Client: The target is a LytR/AlgR family response regulator transcription factor from Emticicia, possibly just one domain of it.

Target sequence: MKTIENIHVGSRTYVPPETIVMIQSDANYSLIYLVNGQKFIVSTCLKILEKRFAVINSFARVHKSFLVNLDYFKSYQEGHFLLENDLICIVSRRKFKRLREDNRVNLLND

Starting binder, a 65-residue minibinder: SLAERIRRRFEERFPGVGMQDLQYFIAALERGASREELEREANLLAPEVRDLVLEVIEEYERENQ

Folding the sequences together gives this model.
């Protein structure tokens, strides 16, 4: 499937959505984690970024502080997603159950 | 230099975090850009980064009077 073109995440910053593992809200900024191991700060709040990424099916707001690219999901352990690059974010059991019911996460036991 | 000090303070405060819009502010600073351009570039920074930049500038000016 072709990726959507770069998404605006800050003043002069556009990123290909497939390069993002997760976005974390921290006080007055958002911290963007890339698949290549880099991260950076933008002034755009997570509420706005959630709307911009809404057109991309793999992105989900899993917590007030986390917007996650589910294409990088590895596993769920008691309230947390493990993602690519050993990134961890908070996801409630109820939210995780909903994502499973919507077939948004792949749970392979082997 | 002021630019070098800003880069060092950013890395100390935000270890491993890319500078993004701060790179443009620093480039304008090194280029000798006008006050208006520097203010415009600073306003694009996240508030915590802008505050850090202003703090460093004040320190630098005090030390180099």
């Amino acid at each position: 499937m072709k990726t959507i073109e770069n998404i605006h995440v800050g003043s002069r910053t556009y990123v290909p959505p497939e390069t993002i593992v997760m976005i974390q809200s921290d006080a007055n900024y958002s911290l963007i984690y890339l698949v290549n191991g880099q991260k950076f700060i933008v002034s755009t709040c997570l509420k706005i970024l959630e709307k911009r990424f809404a057109v991309i099916n793999s992105f989900a707001r899993v917590h007030k502080s986390f917007l996650v690219n589910l294409d990088y999901f590895k596993s769920y352990q008691e309230g947390h997603f493990l993602l690519e690059n050993d990134l961890i974010c908070i996801v409630s059991r109820r939210k995780f159950k909903r994502l499973r019911e919507d077939n948004r996460v792949n749970l392979l036991n082997d | 230099s002021l630019a070098e000090r800003i880069r060092r303070r950013f890395e100390e405060r935000f270890p491993g975090v890319g500078m993004q819009d701060l790179q443009y502010f620093i480039a304008a600073l090194e280029r000798g850009a006008s006050r208006e351009e520097l203010e415009r570039e600073a306003n694009l920074l996240a508030p915590e980064v802008r505050d850090l930049v202003l703090e460093v500038i004040e320190e630098y000016e005090r030390e180099n009077q």

How does the binder sit?

Consultant: Every structure and binding outcome here is computed, not measured. A binder loop lies along the target strand containing K39, F40 and I41, with binder F14 against target Y29 and I41. The binder's second and third helices meet the target loop bearing S11 and R12, while binder A46, P47 and E48 reach target S43, N28 and Y29, respectively.

Client: The first round mutates G to E at position 18. This loop glycine forms a backbone hydrogen bond with target K39.

Consultant: Predicted affinity increases, making this the incumbent, the design to beat and build on. The backbone now also bonds to target I41, and binder D21 gains a salt bridge with target R12. Replacing flexible glycine may steady the loop against the strand.

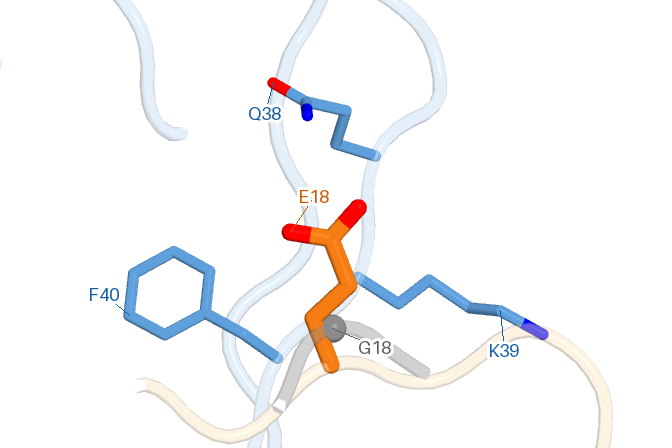
G to E at position 18 near target Q38, K39 and F40, with the old side chain gray, the new one orange and target residues blue. Each close-up shows one of several predicted models, with close polar atoms joined by dashes; the description keeps to bonds found in a majority of the models.

Client: What about Y to R at position 24, in the second helix? The tyrosine rests against target R12.

Consultant: The calculation disfavors it, so the tyrosine stays. No reliable bound arrangement emerges, though repulsion between the arginines is a plausible cause.

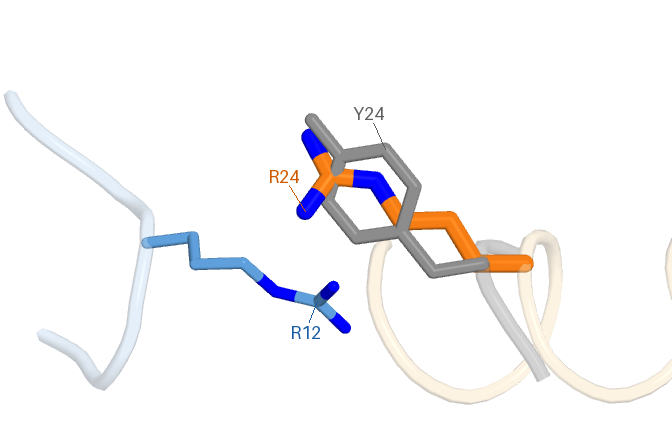
Y to R at position 24, beside target R12.

Client: Next come M to S at position 19 and P to S at position 47. The loop methionine contacts target I41; the proline, in the fourth helix, contacts target N28.

Consultant: The pair is predicted to strengthen binding, and both carry forward. Each serine only grazes its predecessor's partner, while binder E48 regains contact with target Y29. Those contacts don't readily explain the gain, and neither mutation can be credited alone.

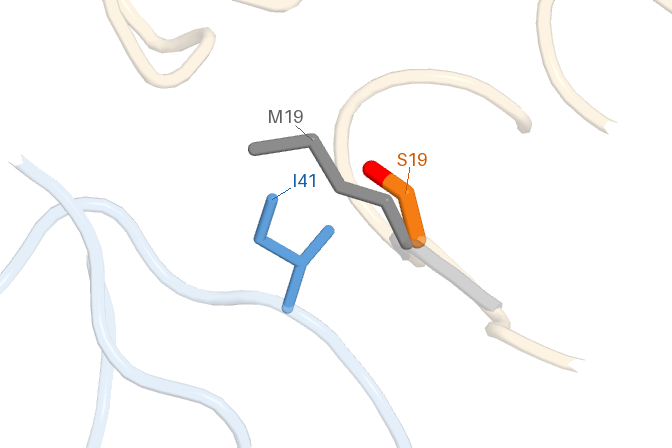
M to S at position 19, near target I41.

Client: And Y to W at position 24, where the tyrosine meets target R12?

Consultant: Predicted affinity is about the same, and the incumbent stands. Tryptophan also leans on R12, its larger ring apparently adding nothing.

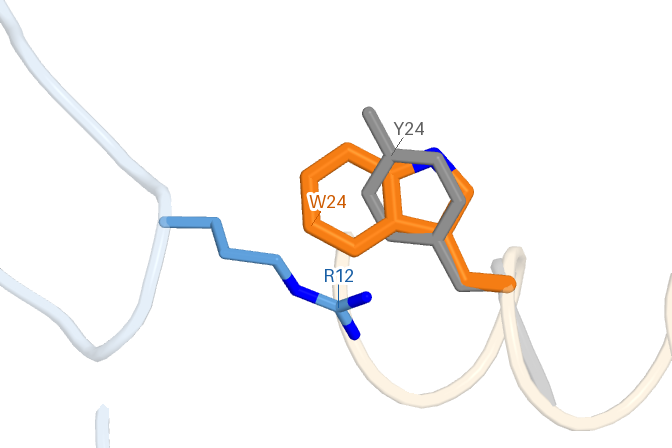
Y to W at position 24, beside target R12.

Client: Now E to M at position 18. In the incumbent, the glutamate hydrogen-bonds to target Q38, touches F40, and makes backbone bonds with K39 and I41.

Consultant: The model sees little difference, so glutamate remains. Methionine loses the Q38 bond but keeps the rest, suggesting that backbone pairing matters more here than charge.

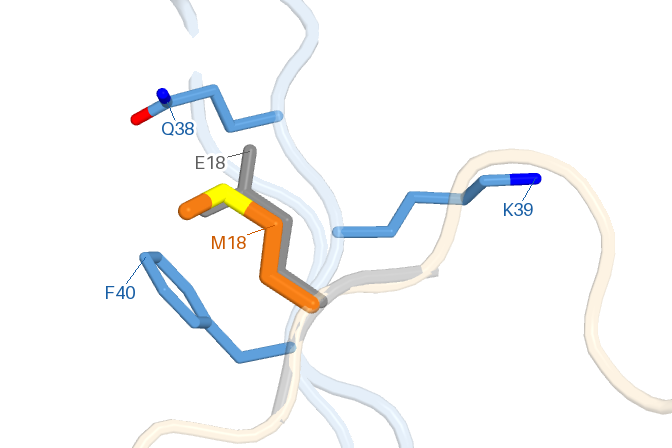
E to M at position 18, with target Q38, K39 and F40.

Client: What of D to N at position 21 with E to L at position 41? Both helical acids form salt bridges with target R12, and the aspartate also hydrogen-bonds to target S11.

Consultant: This variant is far less likely to bind, by the model, and is dropped. It has no dependable placement on the target. Removing both negative charges probably leaves R12 poorly matched, but this round cannot apportion the loss.

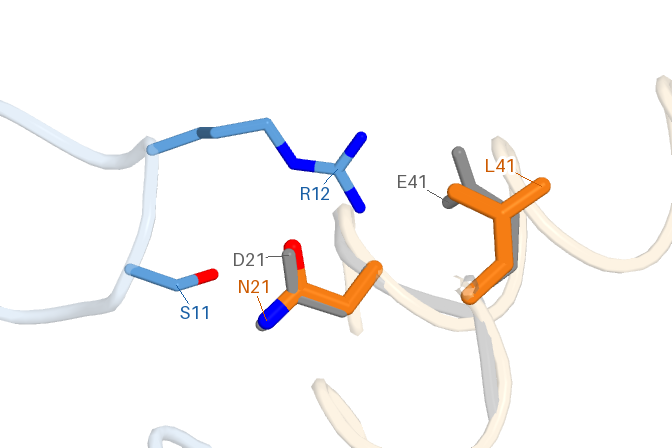
D to N at position 21 and E to L at position 41, laid onto the earlier design's pose beside target S11 and R12.

Client: Then Q to V at position 20, in the second helix? The glutamine currently hydrogen-bonds to target T13.

Consultant: Predicted affinity is higher, and valine joins the incumbent. It gives up that bond and settles against target R12 and F40. A compact nonpolar group probably suits the phenyl ring better than a flexible amide does.

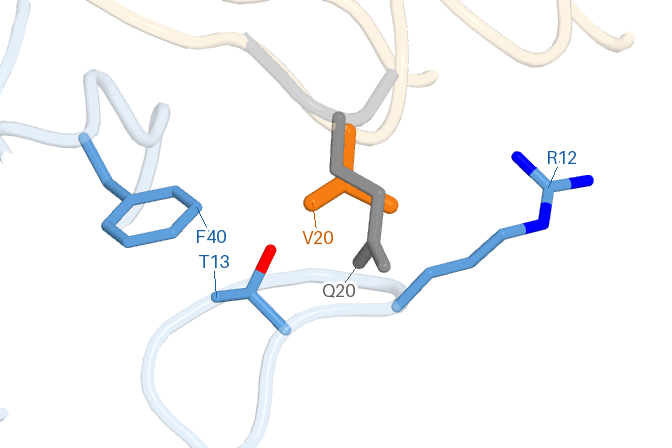
Q to V at position 20, among target R12, T13 and F40.

Client: How about F to I at position 14? That loop phenylalanine lies against target Y29 and I41.

Consultant: It is predicted to weaken binding, so phenylalanine stays. Isoleucine loses Y29 and only brushes I41. Binder A46 picks up target I41, but binder V17 loses target L31. The ring seems to span a patch that isoleucine cannot.

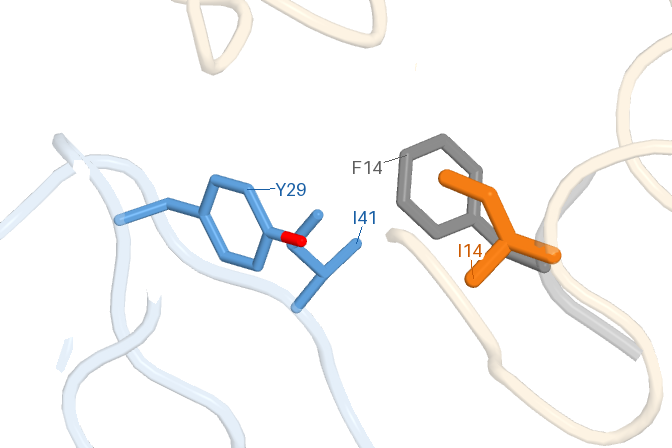
F to I at position 14, with target Y29 and I41.

Client: Next is E to P at position 41, the third-helix partner in a salt bridge with target R12.

Consultant: Predicted affinity decreases, and the mutation is discarded. Proline makes no lasting target contact. The lost charge may be responsible, though proline could also distort the helix.

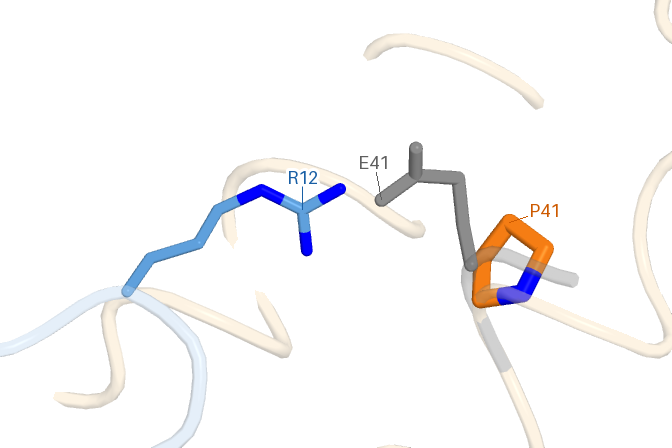
E to P at position 41, near target R12.

Client: And Y to E at position 24, replacing the ring against target R12?

Consultant: The prediction hardly moves, leaving the incumbent in place. Glutamate touches R12 without forming a salt bridge, so a ring appears optional.

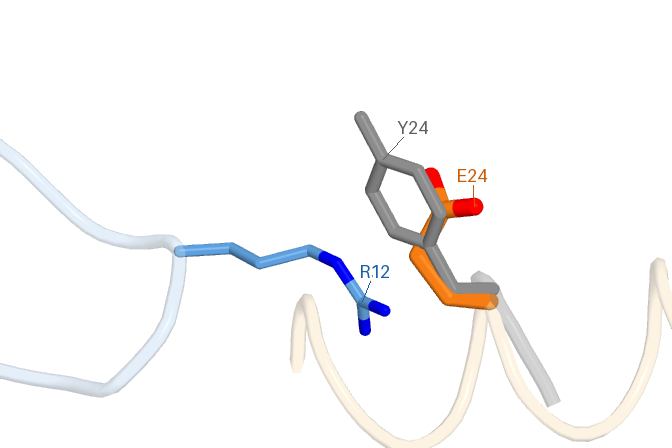
Y to E at position 24, beside target R12.

Client: What about Y to H at position 24, at that same contact with target R12?

Consultant: Predicted affinity is essentially unchanged, and tyrosine is retained. Histidine keeps the contact. Being mostly uncharged, it fits the idea that this position tolerates variety but not a positive charge.

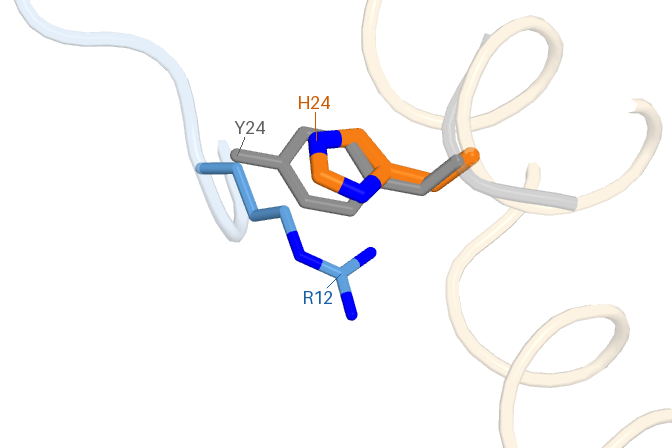
Y to H at position 24, beside target R12.

Client: Now F to E at position 14, where the ring covers target Y29 and I41.

Consultant: The calculation strongly disfavors it, and the incumbent holds. Glutamate has no persistent target contact, although binder A46 reaches target I41. A charged group is probably a poor match for this largely nonpolar patch.

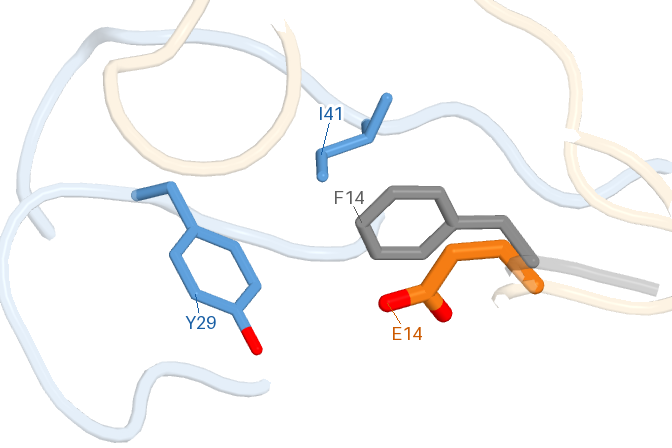
F to E at position 14, with target Y29 and I41.

Client: Then A to V at position 46? This loop alanine touches target S43.

Consultant: Predicted affinity rises, giving a new incumbent. Valine keeps S43 and adds target Y29, I41 and V42, apparently filling space that alanine leaves empty. This seems to outweigh binder F10 easing off target I41 and binder V17 losing target F40.

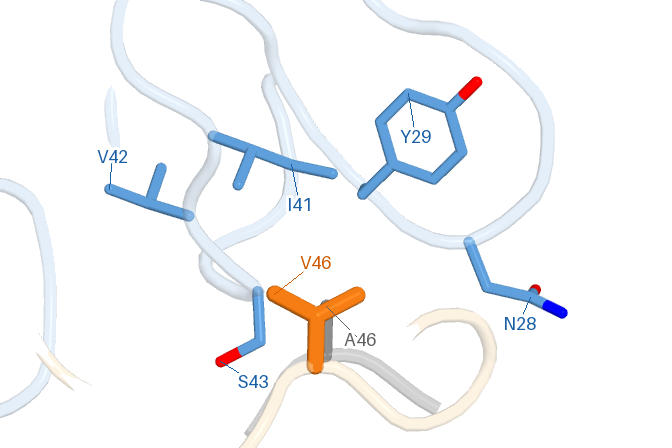
A to V at position 46, among target N28, Y29, I41, V42 and S43.

Client: And V to I at position 46, where valine meets target Y29, I41, V42 and S43?

Consultant: Predicted affinity is much lower, so valine stays. Isoleucine loses V42 but keeps the others. That alone hardly explains so large a drop; its extra carbon may crowd a tight space.

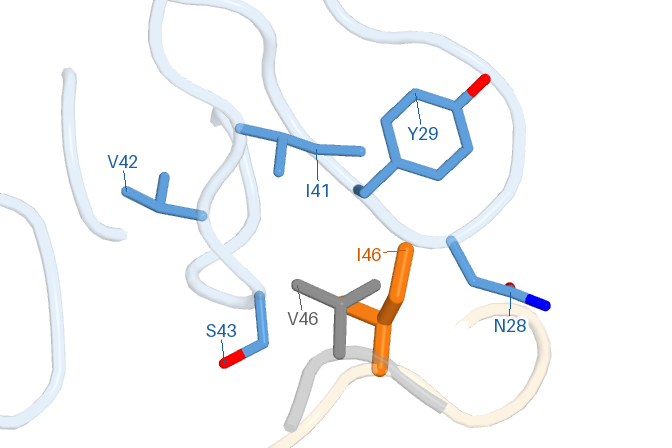
V to I at position 46, among target N28, Y29, I41, V42 and S43.

Client: What of F to L at position 10, in the first helix? The phenylalanine only skims target I41.

Consultant: By the model it is less likely to bind, and it is set aside. Leucine has no stable target contact, while binder E18, V20 and V49 gain packing with target Q38, T13 and I41, respectively. The contacts leave the loss unexplained; perhaps phenylalanine supports the binder's own fold.

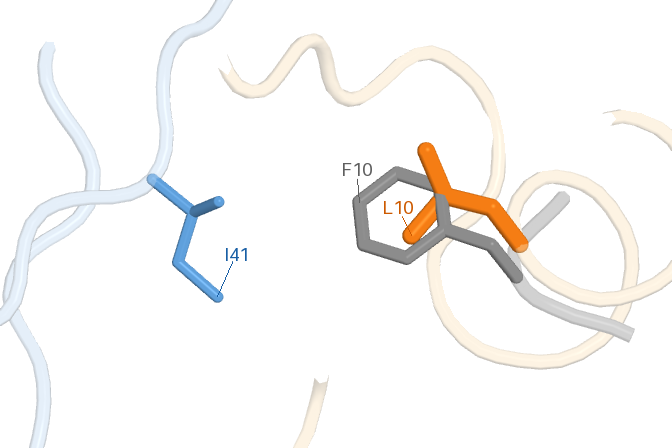
F to L at position 10, near target I41.

Client: Next, S to D at position 47. The serine makes glancing contact with target N28.

Consultant: Predicted affinity stays roughly level, and serine is kept. Aspartate makes no consistent contact, suggesting that the touch on N28 contributes little.

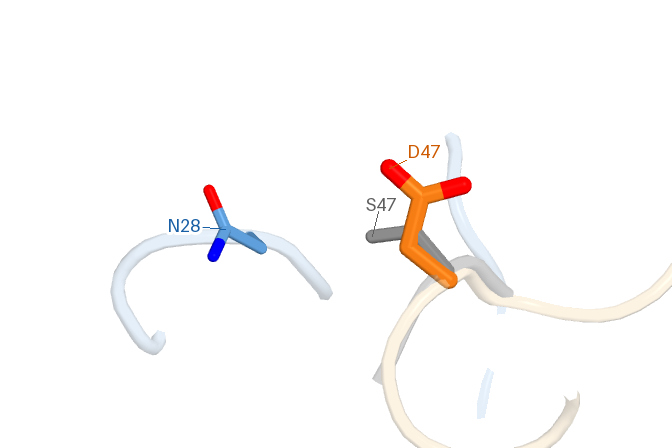
S to D at position 47, near target N28.

Client: And D to N at position 21 by itself? The aspartate hydrogen-bonds to target S11 and forms a salt bridge with R12.

Consultant: That is predicted to weaken binding, so aspartate remains. Asparagine loses S11 and makes only a hydrogen bond with R12. Since the side chains are similar in shape, the charge probably matters.

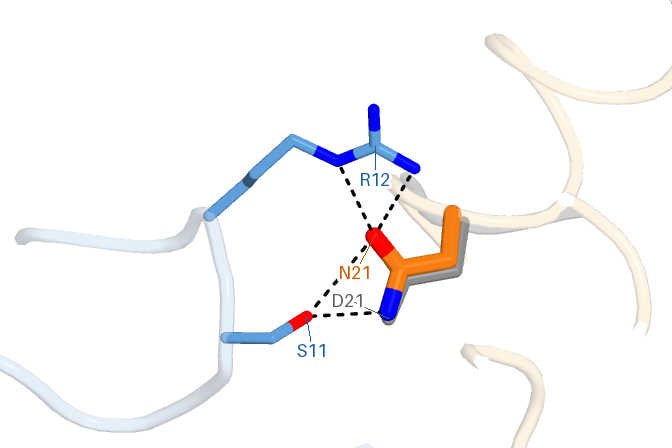
D to N at position 21, with target S11 and R12.

Client: Which design is best overall?

Consultant: The incumbent carrying E18, S19, V20, V46 and S47. Its predicted affinity is far higher than the starting design's, and its interface is modelled with confidence.

Final sequence: SLAERIRRRFEERFPGVESVDLQYFIAALERGASREELEREANLLVSEVRDLVLEVIEEYERENQ

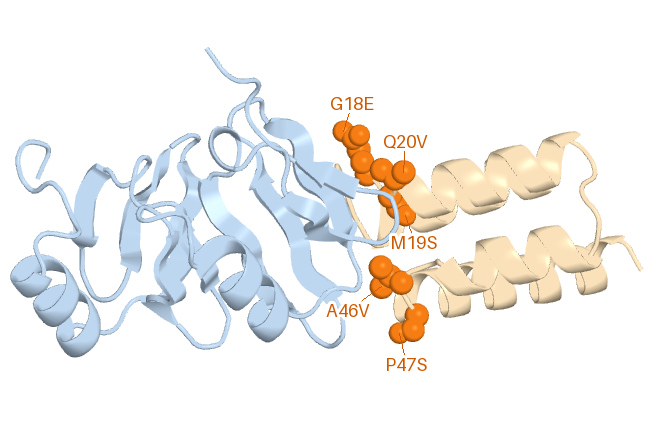
The final complex, with the target pale blue, the binder pale orange and side chains that differ from the start as orange spheres.

Client: So what does this target want from a binder?

Consultant: The predictions favor nonpolar cover over target Y29 and I41, from phenylalanine at binder position 14 and valine at 46. Binder V17 lies alongside on target L31, K39 and I41, and valine at 20 suits target F40. Position 18 pairs its backbone with the target strand, with glutamate or methionine preferred to glycine. Around target R12, the predictions favor keeping the acids at binder positions 21 and 41.

Binder position 24 accepts tyrosine, tryptophan, histidine or glutamate, and 47 accepts serine or aspartate. The calculations argue against arginine at 24, isoleucine or glutamate at 14, leucine at 10, proline at 41 and asparagine at 21, and especially against isoleucine at 46 or removing both acids that face target R12.